Interviewer: The target is a helix-turn-helix transcriptional regulator from Spirosomataceae.

Target sequence: MTQLKLTRREQEVLRLIFKEMTTMQIAEELGIKVSTVETHRRNLFRKAGVRSSIGLVKEALRQGF

Starting minibinder: SNEVTVEIIAIDKNGNIITVTIIVEPSPEPSPDPNRPLYRVRITMIRNGVEEVKEFTIAVPDQDENAILFGLGVAALVIEEYDVEDLTITITN

Predicted starting complex, target first:
């Protein structure tokens, strides 16, 4: 059993990743550097234990919602 | 069991609780691609006593990883739709 508590910044980055925004668009939206967005994304996926592209999941969720 | 469960608990700024349960289990249907078995996905959202359920089948190479990715995707949708204060994801496999 694995439990993740998302920090406020992690929640913001997660939301924007799944809105199909690019790393650069996310950086502009949040007012932070591109490198900082990459760090948050990497940390989020590492905490979740995933390495895969989210493309297949996004497409499935789009079809099911 | 053969299922992976992802539970998302979110609390909005008014203290309302949003609970989403995602169950990913092997599908009895044969997969046309042996490297991507079929899984049945059921997503149940409960908010203010109202339940919504969605079900679909997907072909993916890794049940656990994709269940977690579904959890992240659903969490993102919850954060977008509601004014979330706190969010926790629990994975049971």
């Amino acid at each position: 059993m694995t439990q993740l508590k998302l920090t406020r910044r992690e929640q913001e980055v997660l939301r924007l990743i799944f809105k199909e925004m690019t790393t650069m668009q996310i950086a502009e939206e949040l007012g932070i550097k591109v490198s900082t967005v990459e760090t948050h994304r990497r940390n989020l996926f590492r905490k979740a234990g995933v390495r895969s592209s989210i493309g297949l999941v996004k497409e499935a969720l789009r079809q099911g919602f | 069991s053969n299922e992976v469960t992802v539970e998302i608990i979110a609390i909005d700024k008014n203290g309302n609780i949003i609970t989403v349960t995602i169950i990913v289990e092997p599908s009895p249907e044969p997969s046309p691609d042996p490297n991507r078995p079929l899984y049945r996905v059921r997503i149940t959202m409960i908010r203010n006593g109202v339940e919504e359920v969605k079900e679909f089948t997907i072909a993916v190479p890794d049940q656990d990883e994709n269940a977690i990715l579904f959890g992240l995707g659903v969490a993102a949708l919850v954060i977008e739709e509601y004014d979330v204060e706190d969010l926790t994801i629990t994975i049971t496999n």

Designer: All structures and binding effects discussed here are computed predictions rather than measurements.

Interviewer: What happens with binder Ile68 to Arg, in the helix?

Designer: Predicted binding is improved, and this variant becomes the running best. Isoleucine rests against target Ala48 and Val50. Arginine keeps the Val50 contact, reaches target Gly49 and hydrogen bonds to the Ala48 backbone. Its long stem and polar tip probably let it combine packing with hydrogen bonding.

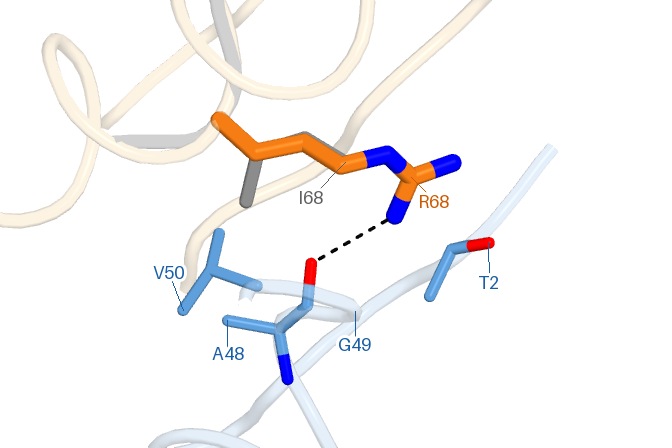
Binder Ile68 to Arg, with the old side chain gray, the new one orange, and target residues including Ala48, Gly49 and Val50 blue. The close-ups each come from a single predicted structure, whose polar contacts are dashed; some don't hold up in repeat predictions, and the text doesn't count them.

Interviewer: And Glu65 to Val with Ala76 to Thr, both in the binder's helix?

Designer: That scores far below the running best. Glu65 hydrogen bonds to the backbone of target Arg51, which a valine side chain cannot do, while Ala76 nestles against target Leu14 and Phe18. The variant has no reliably modelled placement, and either substitution could be responsible.

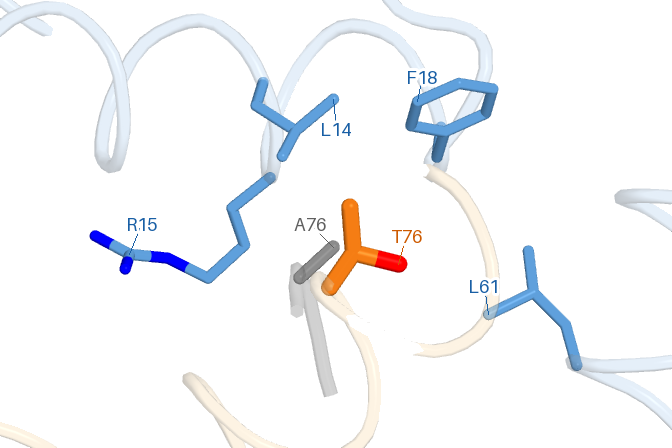
Binder Ala76 to Thr, with target Leu14, Arg15, Phe18 and Leu61.

Interviewer: What about binder Ala76 to Trp alone?

Designer: Predicted binding is reduced. The new contacts are uncertain, but I infer that the space beside target Leu14 and Phe18 suits a methyl group better than a bulky indole ring.

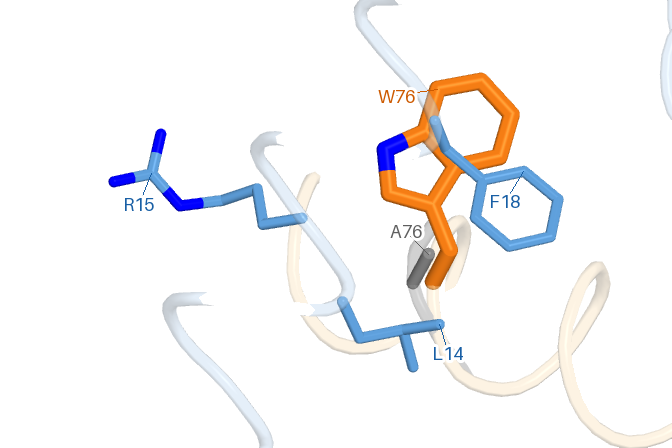
Binder Ala76 to Trp beside target Leu14, Arg15 and Phe18.

Interviewer: How does Leu77 to Ile fare, one step along the binder's helix?

Designer: It scores above the running best and is carried forward. Leucine touches target Phe65, whereas isoleucine also reaches target Leu61. Binder Val74 shifts its contact from Phe65 to Leu61 too. Since size is unchanged, branching nearer the backbone seems to fit this hydrophobic patch better.

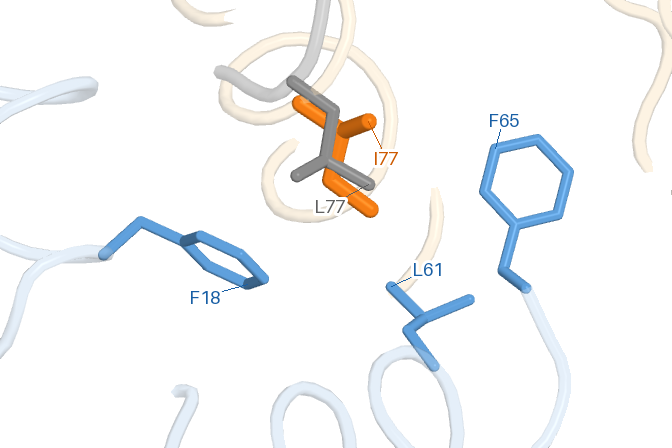
Binder Leu77 to Ile, with target Phe18, Leu61 and Phe65.

Interviewer: Suppose binder Phe70 to Trp, in the helix, accompanies Ile91 to Gln, in the fifth strand?

Designer: Predicted binding is greatly reduced, with no dependable model of the complex. Phe70 lies against target Val57, Ala60 and Leu61, where a larger ring may not fit. Ile91 both packs against target Thr2 and pairs with its backbone. The two effects cannot be separated.

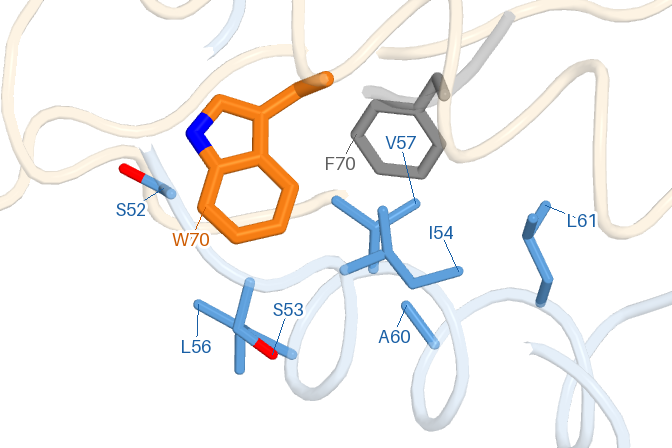
Binder Phe70 to Trp, overlaid on the earlier design's pose, near target Val57, Ala60 and Leu61.

Interviewer: What does Glu80 to Lys do in the binder's helix?

Designer: It scores below the running best. Both side chains lie against target Arg15, but only glutamate forms a salt bridge with it. Replacing that attraction with neighboring positive charges is the likely cost. The salt bridge between binder Glu65 and target Arg51 also disappears.

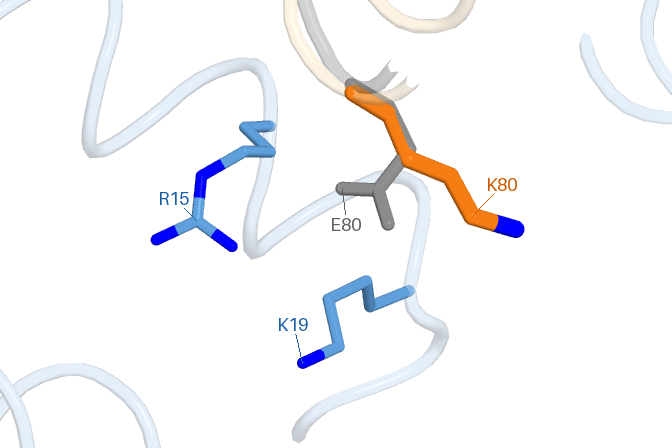
Binder Glu80 to Lys, with target Arg15 and Lys19.

Interviewer: And binder Phe56 to Met, in the fourth strand, with Leu69 to Val, in the helix?

Designer: Predicted binding is reduced. Methionine settles against target Ala60, which phenylalanine only grazes, and valine retains leucine's contacts with target Val50, Ile54 and Val57. Binder Glu65 loses touch with Val50. The shorter valine may fill the patch less fully, but the contacts give no clear explanation.

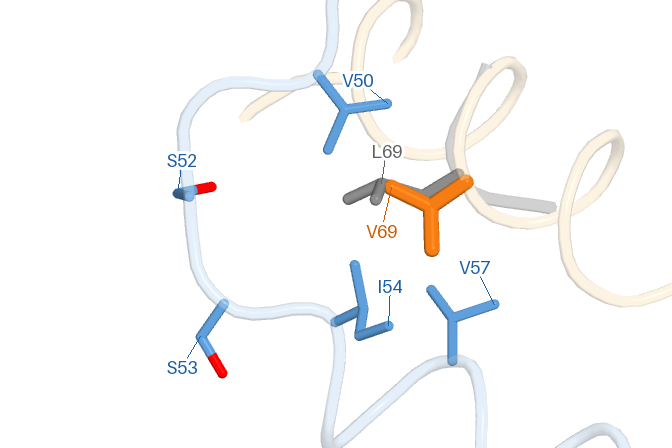
Binder Leu69 to Val among target Val50, Ile54 and Val57.

Interviewer: How about binder Ile77 to Tyr with Ile91 to Asn?

Designer: The pair scores far below the running best. Tyrosine stays against target Phe65 and hydrogen bonds to its backbone, but gives up target Leu61. Asparagine preserves the backbone pairing with target Thr2 while losing isoleucine's packing there. Lost packing at either site may outweigh the added hydrogen bond.

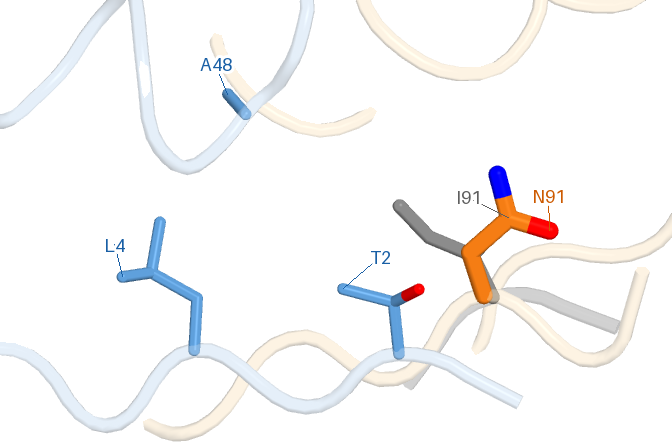
Binder Ile91 to Asn, with target Thr2, Leu4 and Ala48.

Interviewer: What of binder Lys54 to Tyr, in the fourth strand, plus Glu80 to Gln?

Designer: Together they reduce predicted binding. Lysine touches target Gly64 and Phe65, and tyrosine keeps only Phe65. Glutamine remains against target Arg15 but, being neutral, forms no salt bridge. That agrees with a preference for negative charge at binder position 80, though either substitution could contribute.

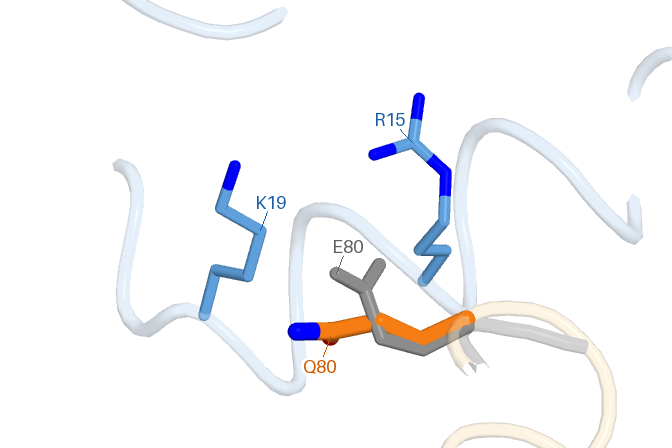
Binder Glu80 to Gln near target Arg15 and Lys19.

Interviewer: And the same exchange elsewhere, binder Glu65 to Gln?

Designer: Predicted binding is essentially unchanged, so glutamate stays. Glutamate hydrogen bonds to target Arg51 and Ser52 and forms a salt bridge with Arg51. Glutamine loses the bridge, but bonds to the backbones of target Gly49 and Arg51. Hydrogen bonding to this loop appears to matter more than charge.

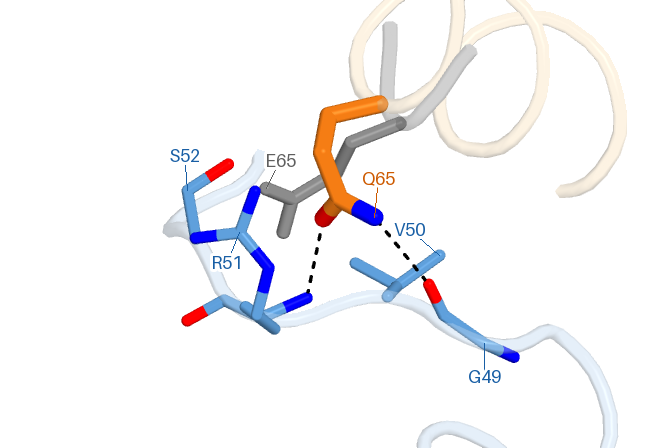
Binder Glu65 to Gln, with target Gly49, Val50, Arg51 and Ser52.

Interviewer: What follows from Gly73 to Val with Ile77 to Leu in the binder's helix?

Designer: Predicted binding is sharply reduced, and the binder's placement becomes uncertain. Leucine at position 77 already ranks below isoleucine. Gly73 lies just within reach of target Phe18 and Leu61, so adding a branched side chain may also push the helix away.

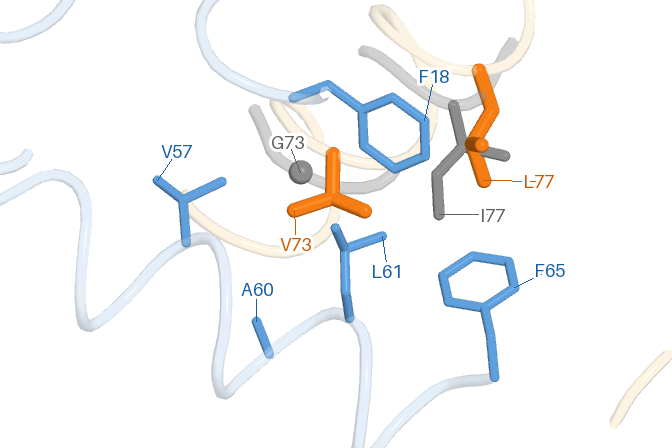
Binder Gly73 to Val and Ile77 to Leu, with target Phe18, Leu61 and Phe65.

Interviewer: And Leu72 to Ile with Ala76 to Leu, on that same helix?

Designer: This variant scores far below the running best and yields no trustworthy arrangement. Leu72 contacts target Leu14 and Ala48, and Ala76 shares Leu14. Crowding at position 76 would fit the threonine and tryptophan variants too, although the altered branching at 72 may contribute.

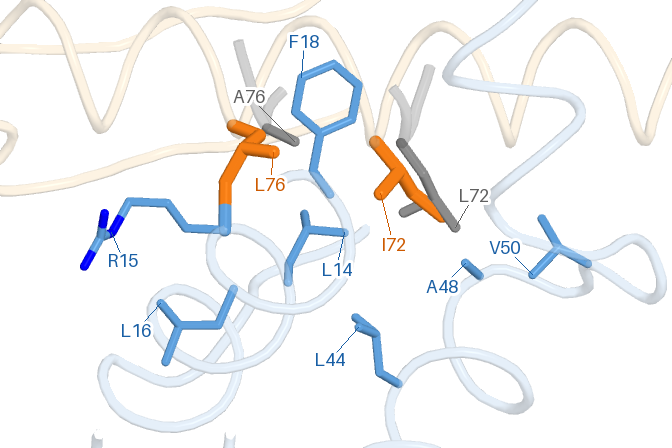
Binder Leu72 to Ile and Ala76 to Leu near target Leu14, Phe18 and Ala48.

Interviewer: What about binder Ile58 to Val, in the fourth strand, with Asn66 to Phe, in the helix?

Designer: Predicted binding is greatly improved, and both substitutions enter the running best. Asparagine only brushes target Val57, whereas phenylalanine packs against it and target Ala60. Valine gives up isoleucine's contact with target Leu56 and scarcely reaches Ala60. Binder Phe56 also gains target Gln63 and Gly64, although Val74 and Ile77 on the binder lose target Leu61. Covering nonpolar surface with an aromatic ring plausibly helps, but neither substitution is tested alone.

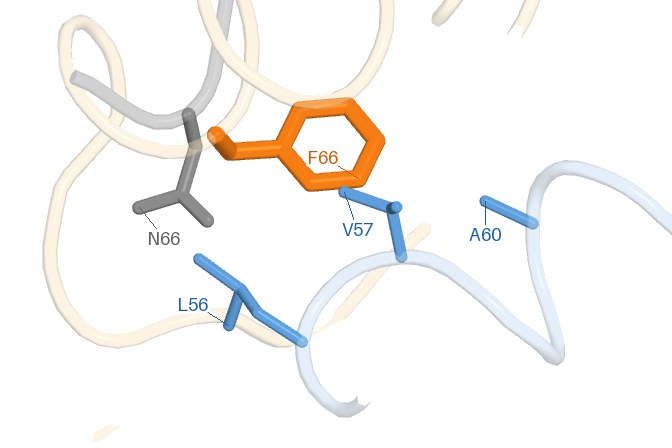
Binder Asn66 to Phe, with target Leu56, Val57 and Ala60.

Interviewer: How does binder Glu80 to Lys behave in this new background?

Designer: Again it scores below the running best. Glutamate now forms salt bridges with both target Arg15 and Lys19, while lysine merely leans on Arg15. The same result in two backgrounds strengthens the case for complementary charge here.

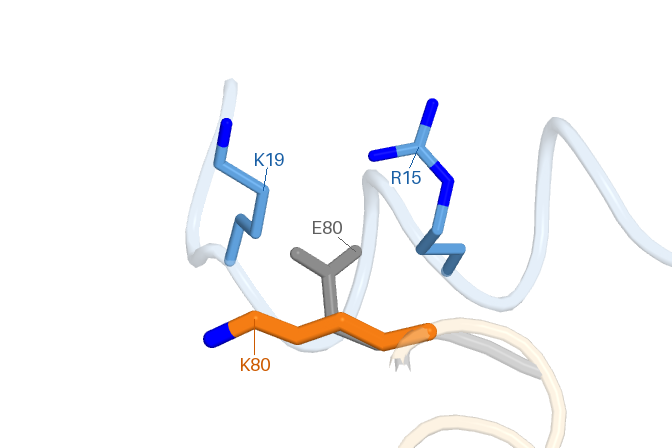
Binder Glu80 to Lys beside target Arg15 and Lys19.

Interviewer: And binder Ile77 to Thr with Glu80 to Asp?

Designer: Predicted binding is reduced, which the contacts alone do not explain. Threonine still touches target Phe65, and aspartate keeps the salt bridges to target Arg15 and Lys19. Threonine's smaller nonpolar surface or aspartate's shorter reach might make the same contacts less favorable.

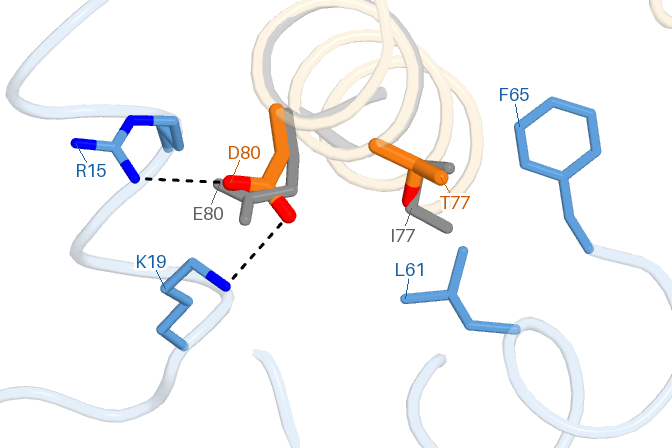
Binder Ile77 to Thr and Glu80 to Asp, with target Arg15, Lys19, Leu61 and Phe65.

Interviewer: What happens with Ile79 to Met, in the binder's helix, alongside its Ile91 to Glu?

Designer: They score far below the running best. Methionine keeps target Gln11 but trades target Arg15 for Leu14. Glutamate retains the backbone bond to target Thr2 without isoleucine's packing, and binder Glu65 loses its hold on target Ser52. Each polar replacement of Ile91 accompanies a large drop, suggesting that this nonpolar, strand-favoring residue matters, but each comes with another substitution.

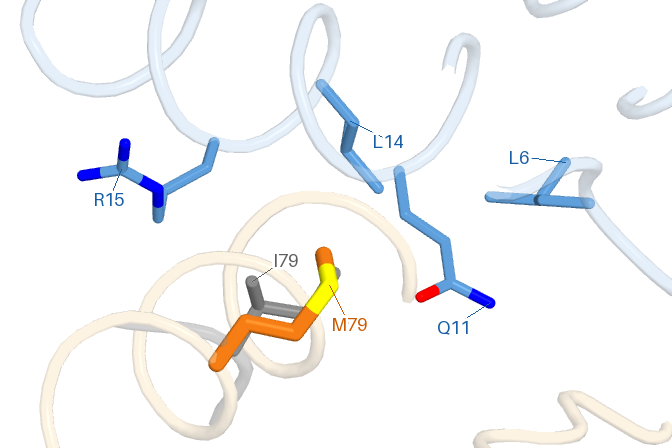
Binder Ile79 to Met, with target Leu6, Gln11, Leu14 and Arg15.

Interviewer: How about binder Glu65 to Leu?

Designer: Predicted binding is greatly reduced. Leucine still touches target Val50 and Ser52 and adds Leu56, but the hydrogen bonds to target Arg51 and Ser52 vanish. Binder Leu69 also loses target Phe45, Ser52 and Ile54. Since glutamine is tolerated, a polar tip probably anchors this end of the helix to the target's loop.

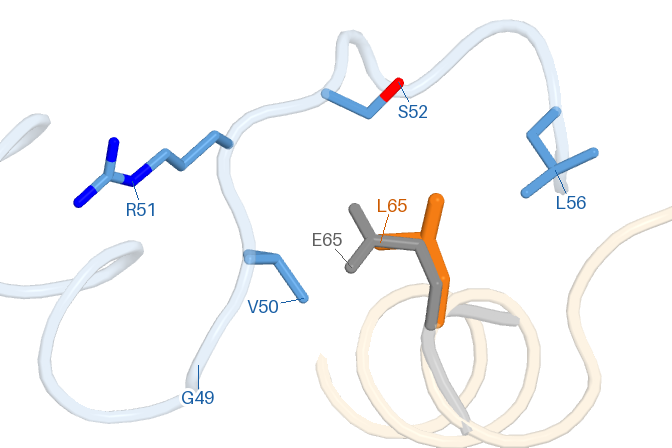
Binder Glu65 to Leu near target Val50, Arg51, Ser52 and Leu56.

Interviewer: And Pro61 to Ala, in a binder loop?

Designer: It scores below the running best. Proline only skims target Leu56, and alanine makes no persistent contact. So small a difference explains little, though proline's rigidity may help shape the loop leading into the helix.

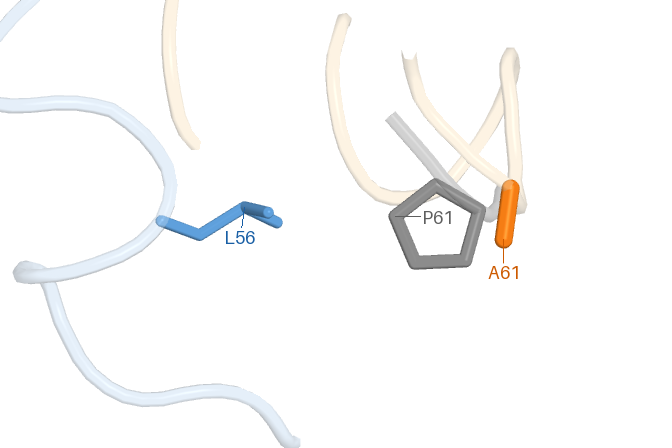
Binder Pro61 to Ala, with target Leu56.

Interviewer: Which design ranks highest overall?

Designer: The binder carrying Ile58 to Val, Asn66 to Phe, Ile68 to Arg and Leu77 to Ile, which scores far above the start in predicted binding.

Its sequence: SNEVTVEIIAIDKNGNIITVTIIVEPSPEPSPDPNRPLYRVRITMIRNGVEEVKEFTVAVPDQDEFARLFGLGVAAIVIEEYDVEDLTITITN

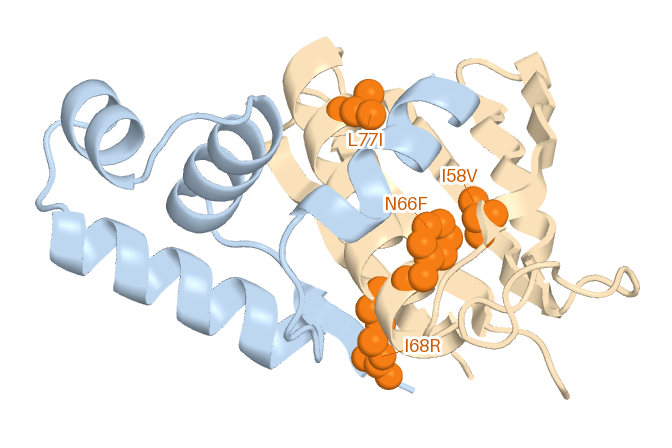
The whole final complex, with the target pale blue, the binder pale orange and side chains that differ from the start as orange spheres.

Interviewer: What does this target want from a binder?

Designer: The predictions favor a closely fitting hydrophobic helix face. Binder Phe66, Leu69 and Phe70 cover the patch around target Val57, binder Leu72 and Ala76 meet target Phe18, and isoleucine is preferred at binder position 77, against target Phe65. Alongside, binder Leu87, Ile89 and Ile91 pair with the backbones of target Leu6, Leu4 and Thr2, apparently best with a nonpolar side chain at 91.

Around that core, the models favor polar anchors on the binder: glutamate or glutamine at 65 for the target's loop, arginine at 68 for the backbone of target Ala48, and glutamate at 80 for target Arg15 and Lys19. They argue against a hydrophobic residue at binder position 65, a positive charge at 80, replacing Pro61 with alanine, and added bulk at 76 or, less certainly, 73.